Scientist: The target is an HPt domain-containing protein from Clostridiaceae: METVSCRYDIEGLAKDMEVDLTTISTLYSEYFLEMKENIYKSETLCAKEDYASLERIIHNIKGTSISLNIKDIYYTSLSLDNQLKNNKCEQATCGINTINELFNEAEKDIKEFFHQNGIEL

The starting nanobody is: QVQLQESGGGLVQAGGSLRLSCAASGTIKLILNMGWYRQAPGKEREFVATITKFGFTDYADSVKGRFTISRDNAKNTVYLQMNSLKPEDTAVYYCAVRAILRGGSGRAYEYWGQGTQVTVSS

A model of the two together, with the target as the first chain:
């Protein structure tokens, strides 16, 4: 098994927010549901070339990710958001795919962290 | 319910300063992010600044070095100090917070204020 350390400092976040791991785990559970919804919407909007609406979803992904200290998704979303604002978005599909890949890895890592602490997500 | 009340907008000369405030009230369990956005006439609403509960801040490139976001968690209030104002900063400024309500589903939702006008004359 690879290292069990999580790339995201969940314990530090819980300490900074003055909550226990059980409480913060509910925030991550809601994040997973919301991200799945937003990735699906992003793919649909990108296929329709509705880049104005896509930009708003990507902005939301950016905000929700940083609220839980998920910085890799935050910076990727920030980059895509800037691209959407500055051009006709030829790389939007690639950016969405990158966010999806990062999310799948984040979900796996975060679930493993909580599992090792006795919490099943 | 969450109510957001922005204040501090107004008319100011280019090069001047303004400080915006936004107080959140209601049945709030936890506020995660607080931020500022703006919308000029005929343009899309754009990100200005955000601050998280753990102290992370970020800014739009157009305001970096001139604007400073801060928050007072005890008062559920976010501030935007705007220095070296330019005519292109003219917009309605909106406060937004991501929060979880008491007795709600446990999911955080985004709540928006009504906005406050900032006008920078040359």
């Amino acid at each position: 098994m690879e290292t069990v350390s999580c790339r995201y400092d969940i314990e530090g976040l819980a300490k900074d927010m003055e909550v226990d791991l059980t409480t913060i785990s509910t925030l991550y559970s809601e994040y997973f549901l919301e991200m799945k919804e937003n990735i699906y919407k992003s793919e649909t909007l990108c296929a329709k070339e509705d880049y104005a609406s896509l930009e708003r979803i990507i902005h939301n992904i950016k905000g929700t990710s940083i609220s839980l200290n998920i910085k890799d998704i935050y910076y990727t979303s920030l980059s895509l958001d800037n691209q959407l604002k500055n051009n006709k978005c030829e790389q939007a599909t690639c950016g969405i795919n990158t966010i999806n890949e990062l999310f799948n890895e984040a979900e796996k890592d975060i679930k493993e962290f909580f599992h090792q602490n006795g919490i099943e997500l | 319910q969450v109510q957001l009340q922005e204040s501090g907008g107004g008319l100011v000369q280019a090069g001047g300063s303004l400080r915006l405030s936004c107080a959140a009230s209601g049945t709030i369990k936890l506020i995660l992010n607080m931020g500022w956005y703006r919308q000029a006439p005929g343009k899309e609403r754009e990100f200005v600044a955000t601050i998280t509960k753990f102290g992370f801040t970020d800014y739009a490139d157009s305001v970096k070095g001139r604007f400073t976001i801060s928050r007072d968690n005890a008062k559920n209030t976010v501030y935007l100090q705007m220095n070296s104002l330019k005519p292109e900063d003219t917009a309605v400024y909106y406060c937004a917070v991501r929060a979880i309500l008491r007795g709600g589903s446990g999911r955080a939702y985004e709540y928006w204020g009504q906005g406050t006008q900032v006008t920078v004359s040359s």

Colleague: Every structure and outcome here is a computed prediction, not a laboratory measurement.

Scientist: The first round makes D58Y and I100M in the binder. D58 hydrogen-bonds to and rests against target Y74, while I100 grazes target L27. Tell me if the pair compromises binding.

Colleague: Yes, predicted binding is severely compromised, and the binder has no reliable placement. Tyrosine may be too bulky for position 58, but either change could be responsible.

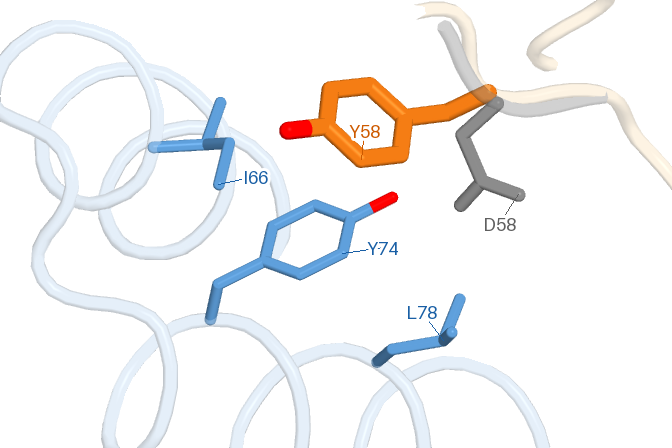
Binder D58Y, overlaid on the earlier pose near target I66, Y74 and L78, with the old side chain gray, the new one orange and target residues blue. Throughout, dashed lines are the polar contacts of just the one model drawn; the description keeps to bonds found in a majority of the models.

Scientist: N33 hydrogen-bonds to the backbone of target G63 and touches target S67. R98 has a salt bridge to the target's E34, a hydrogen bond to its N60 and contact with its T64. Do N33L and R98D weaken or strengthen the grip?

Colleague: They greatly weaken the predicted grip, leaving no dependable pose. Leucine's side chain cannot hydrogen-bond, and aspartate may repel target E34.

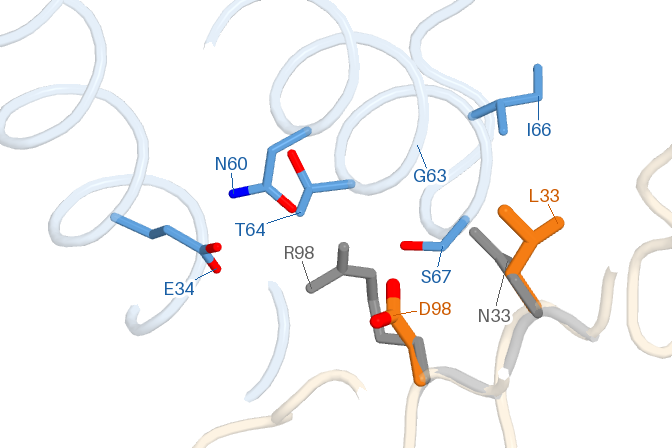
Binder R98D and N33L, overlaid on the earlier pose near target E34, N60, G63 and S67.

Scientist: R107 lies against target E30 and forms salt bridges with target E30 and E37, while R98 pairs with target E34. What consequence do R98G and R107I have?

Colleague: Predicted binding becomes far weaker, with no clear docking position. Removing both positive charges probably leaves these glutamates poorly matched, though the arginines need not matter equally.

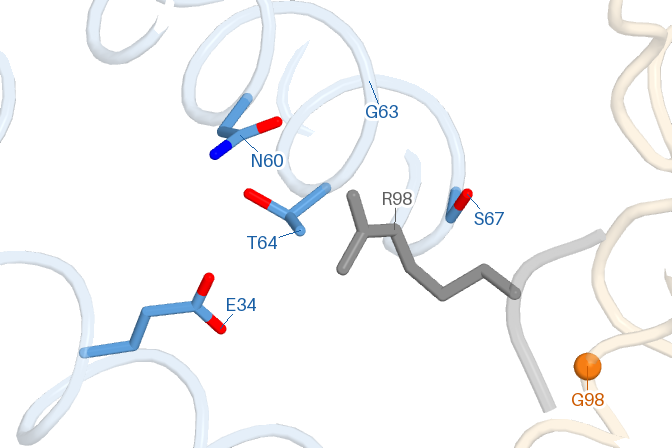
Binder R98G beside target E34, N60 and T64.

Scientist: F56 sits against target I66 and Y74, and I100 brushes target L27. What is the net effect of F56M with I100V?

Colleague: A large predicted loss, with the pose unresolved. Flexible methionine may cover target I66 less well than a flat ring, although valine could contribute too.

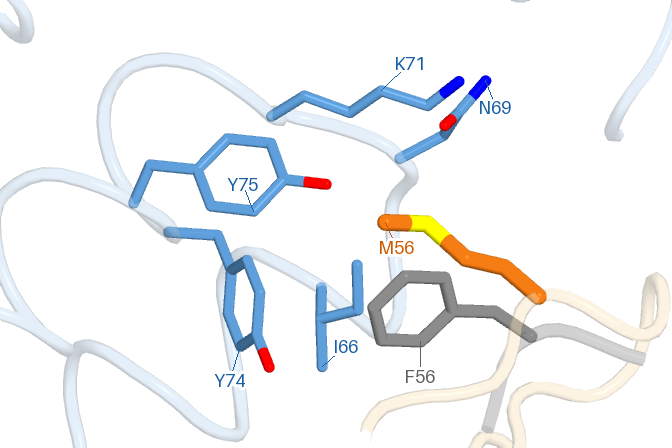
Binder F56M beside target I66 and Y74.

Scientist: L32 contacts target S67, and S105 just reaches target E30. Indicate whether L32P with S105G raises, lowers or preserves binding.

Colleague: It lowers predicted binding sharply, and no convincing complex emerges. Proline might distort the binder's CDR1 loop, while glycine might loosen CDR3.

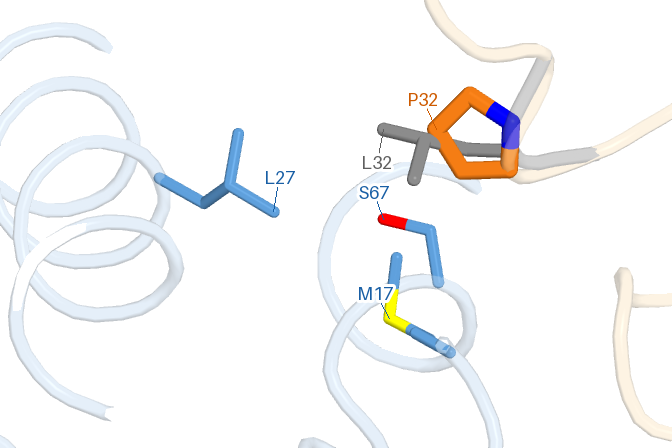
Binder L32P, overlaid on the earlier pose near target M17, L27 and S67.

Scientist: N33 meets target G63 and S67, and F54 nestles against target L13, D16 and N69. With N33G and F54Y, does the binder hold on as well as before?

Colleague: No, it is predicted to hold far less well, and its placement is uncertain. Glycine removes a hydrogen-bonding side chain, and tyrosine's hydroxyl may crowd its neighbors. The starting design stays.

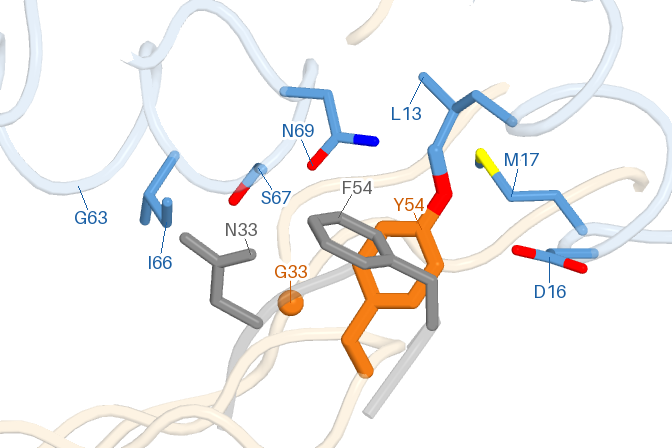
Binder F54Y and N33G beside target L13, D16, G63, S67 and N69.

Scientist: Again N33 meets target G63 and S67, and I100 skims target L27. Tell me if N33S with I100L compromises binding.

Colleague: It doesn't; predicted binding strengthens, making this the best design so far. S33 hydrogen-bonds to target S67, while L100 still only skims target L27. The new bond may help, but the changes aren't tested separately.

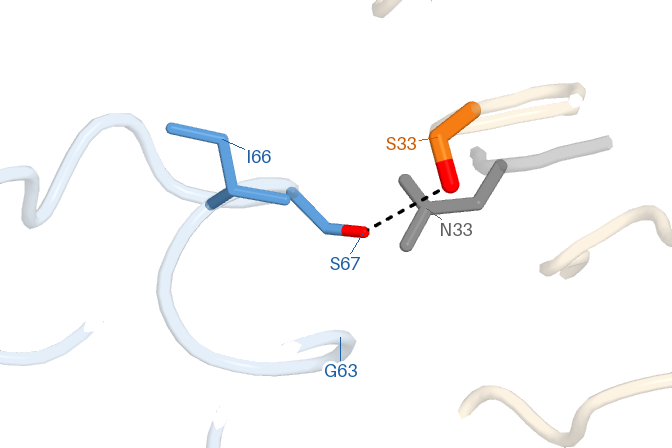
Binder N33S beside target G63, I66 and S67.

Scientist: In that design, L100 grazes target L27. R107 lies along target E30 and E34, with salt bridges to target E30 and E37. Do L100I and R107K weaken or strengthen the grip?

Colleague: They weaken the modelled grip greatly. I100 now presses against target L27, but K107 hardly reaches target E30 and forms neither salt bridge. Charge alone seems insufficient; arginine's reach and broad hydrogen-bonding tip may matter.

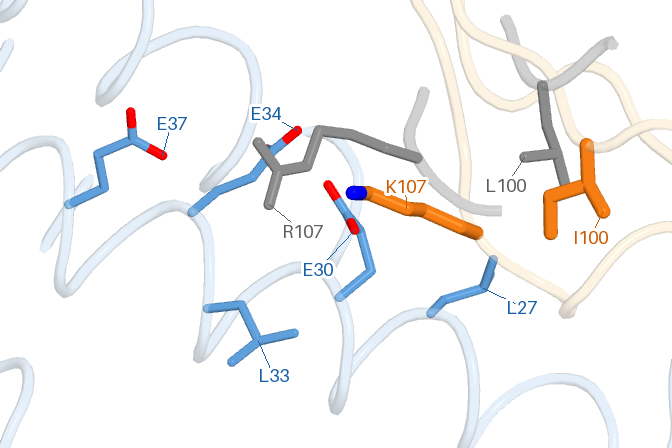
Binder R107K and L100I beside target L27, E30, E34 and E37.

Scientist: E110 touches and hydrogen-bonds to target H59, and L100 brushes target L27. What consequence do L100F and E110K have?

Colleague: Computed binding becomes much weaker, without a trustworthy pose. Reversing the charge could break the bond to target H59, and phenylalanine might not fit.

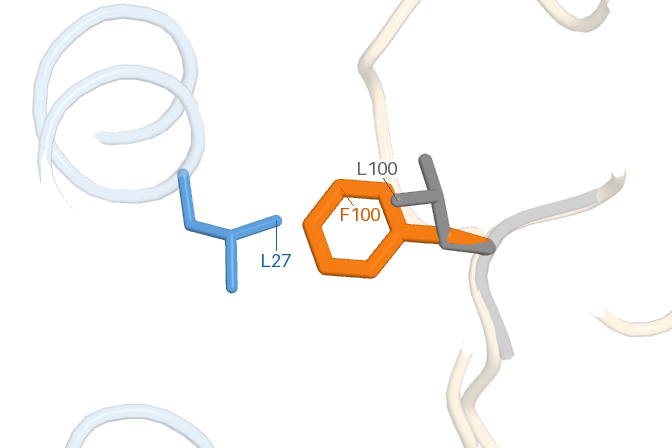
Binder L100F, overlaid on the earlier pose near target L27.

Scientist: F54 rests against target L13, D16 and N69, and R107 engages target E30, E34 and E37. What is the net effect of F54I with R107D?

Colleague: A large net loss in predicted binding, with no settled arrangement. Those glutamates probably repel aspartate, and isoleucine's share is unclear.

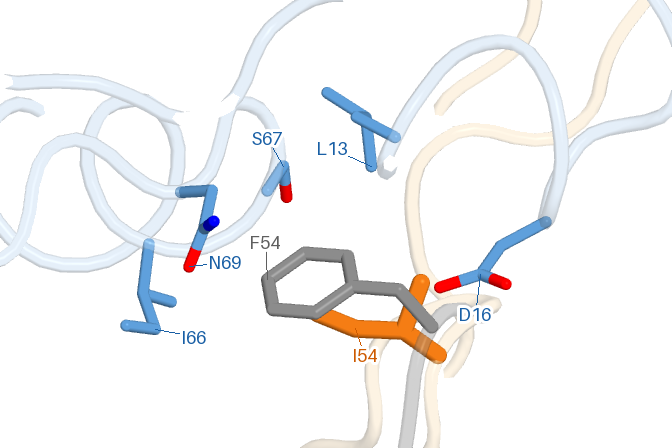
Binder F54I beside target L13, D16 and N69.

Scientist: K53 contacts target M17, while F54 contacts target L13, D16 and N69. Indicate whether K53F with F54Q raises, lowers or preserves binding.

Colleague: It raises predicted binding, and both changes join the best design so far. F53 covers target D16 and M17. Q54 touches target L13 and S67, and hydrogen-bonds to target N69 and the backbone of target I66 and S67. A ring beside methionine and an amide among polar groups plausibly suit this patch.

The pose also shifts. Binder K29 now touches and hydrogen-bonds to target T23, and binder L32 moves from target S67 to target L27. Binder S33 loses its hydrogen bond, and binder Y37 leaves target H59.

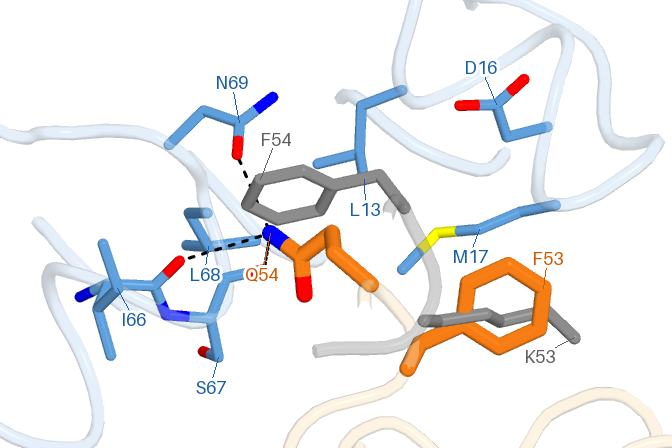
Binder F54Q and K53F beside target L13, D16, M17, I66, S67 and N69.

Scientist: R107 now rests on target E30 and forms a salt bridge with it, and A108 grazes target L27. With R107D and A108G, does the binder hold on as well?

Colleague: No, it is expected to hold less well. Neither new residue keeps a steady contact, and the pose moves. Binder L30 and L32 gain packing, but binder K29 leaves target T23, and binder Q54 loses its bond to target I66. Charge repulsion is again a plausible cause.

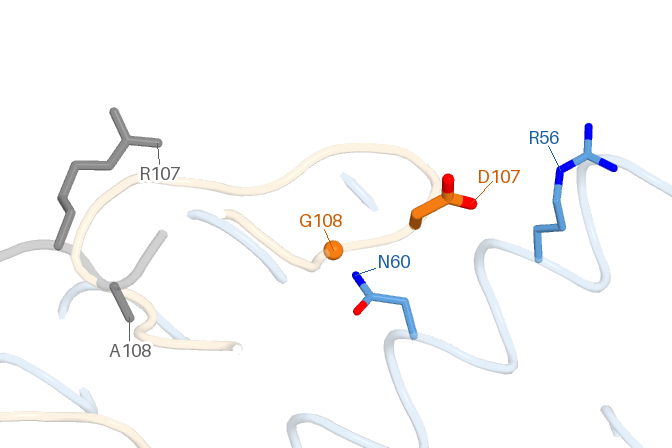
Binder R107D and A108G near target R56 and N60, with the old binder overlaid on the new pose.

Scientist: F53 covers target D16 and M17, and D58 now forms a salt bridge with target K62. Tell me if F53W with D58G compromises binding.

Colleague: Yes, heavily in the prediction, which finds no reliable pose. Glycine cannot keep the salt bridge, and tryptophan may be oversized.

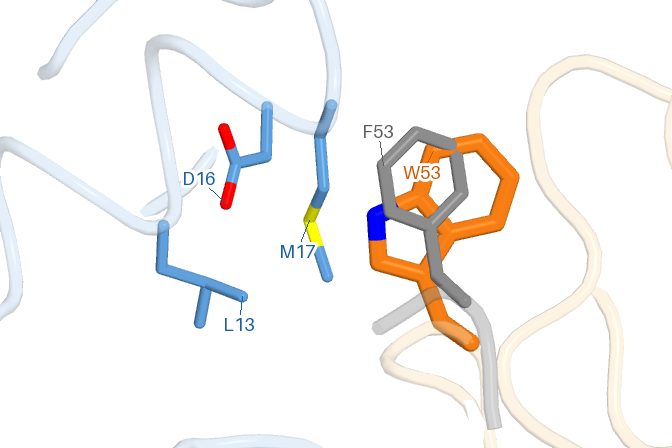
Binder F53W beside target L13, D16 and M17.

Scientist: F56 leans on target I66, and L100 now just reaches target T23. Do F56L and L100R weaken or strengthen the grip?

Colleague: They weaken the predicted grip greatly. L56 still meets target I66, while R100 hydrogen-bonds to target T26 and touches target L27. Other hydrogen bonds appear, but binder K29 leaves target T23. These mixed contacts don't explain so large a loss.

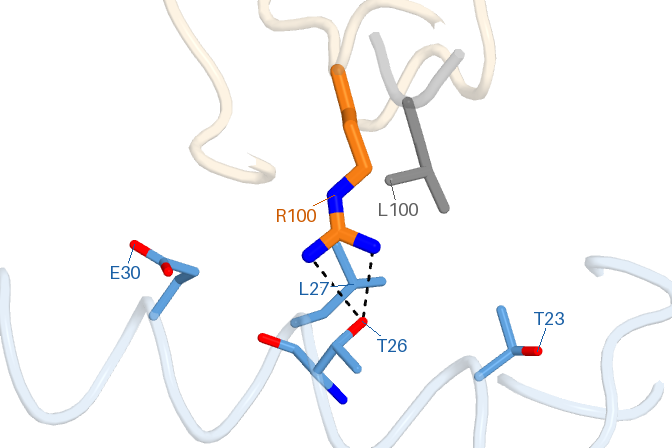
Binder L100R beside target T23, T26, L27 and E30.

Scientist: D58 pairs with target K62, and R107 with target E30. What consequence do D58N and R107N have?

Colleague: Predicted binding becomes far weaker. N58 only brushes target H59 and K62, and N107 scarcely meets target E30. Neutral amides cannot replace the salt bridges, which probably explains the drop.

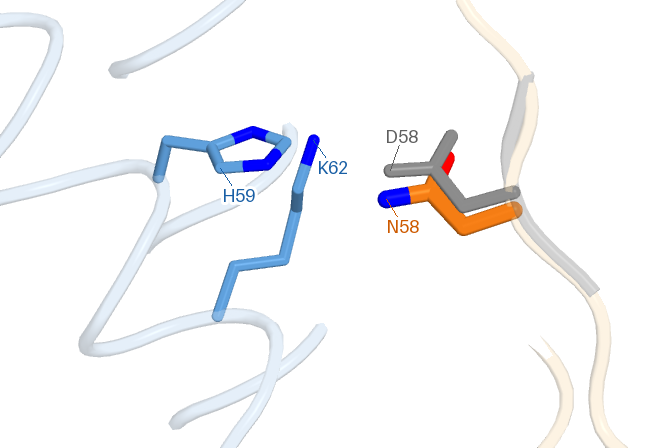
Binder D58N beside target H59 and K62.

Scientist: R98 forms a salt bridge with target E34, and L100 skims target T23. What is the net effect of R98G with L100I?

Colleague: Essentially no predicted effect, so neither is kept. G98 has no stable contact, but in a shifted pose I100 settles against target E30, E34 and T64. The binder's CDR1 contacts rearrange, with K29 leaving target T23. New packing may offset the lost bridge.

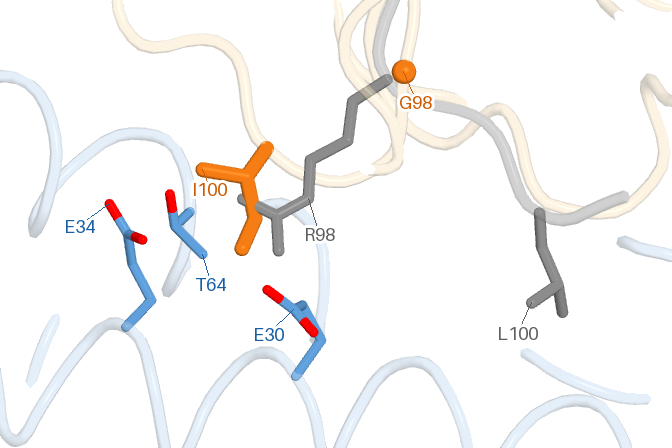
Binder L100I and R98G near target E30, E34 and T64, with the old binder overlaid on the new pose.

Scientist: S33 now lacks a steady contact, and T52 rests on target S67. With S33D and T52V, does the binder hold on as well?

Colleague: Yes, and it is predicted to hold even better, so both are kept. D33 grazes target S67, and V52 stays against it. Elsewhere, binder D61 gains a salt bridge with target K85, and binder R98 hydrogen-bonds to target S67. The benefit may be indirect, and neither change can take sole credit.

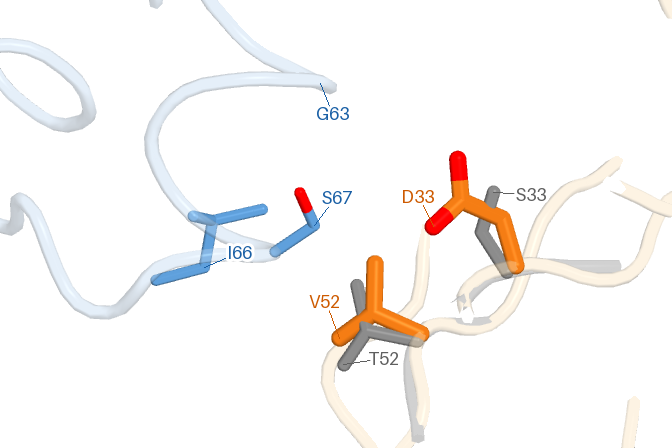
Binder T52V and S33D beside target G63, I66 and S67.

Scientist: Which design is best overall?

Colleague: That one, predicted to bind far better than the start, with a confidently modelled interface. It carries N33D, T52V, K53F, F54Q and I100L, numbered sequentially along the chain as throughout: QVQLQESGGGLVQAGGSLRLSCAASGTIKLILDMGWYRQAPGKEREFVATIVFQGFTDYADSVKGRFTISRDNAKNTVYLQMNSLKPEDTAVYYCAVRALLRGGSGRAYEYWGQGTQVTVSS

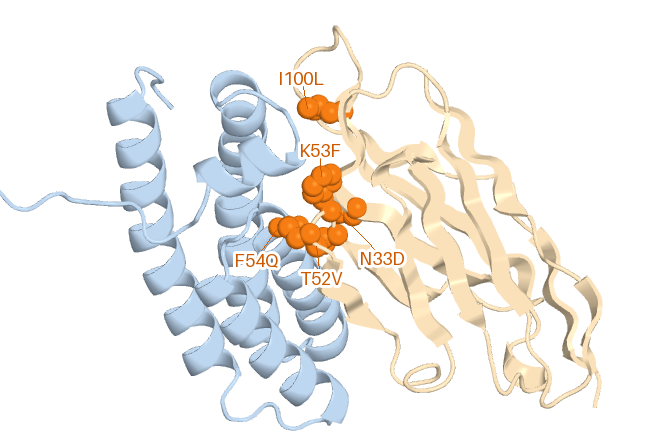
The final complex, with the target pale blue, the binder pale orange and side chains differing from the start as orange spheres.

Scientist: What does this target want from a binder?

Colleague: In CDR2, the predictions favor phenylalanine at 53 over target M17, an amide at 54 bonding to target N69 and nearby backbone, and phenylalanine at 56 against target I66. Near target S67, they favor valine at 52 and a small polar or acidic residue at 33. Binder K29, L30 and L32 add contacts with target T23, M17 and L27, respectively.

They also favor matched charges: binder R107 with target E30, binder D58 with target K62, and binder D61 with target K85. Binder R98 appears replaceable when other packing compensates.

Avoid replacing binder F56, D58 or R107, even with similar side chains, and be wary of bulky residues at 100. All such variants are predicted to bind worse, though the changes come in pairs, so each single-position preference remains an inference.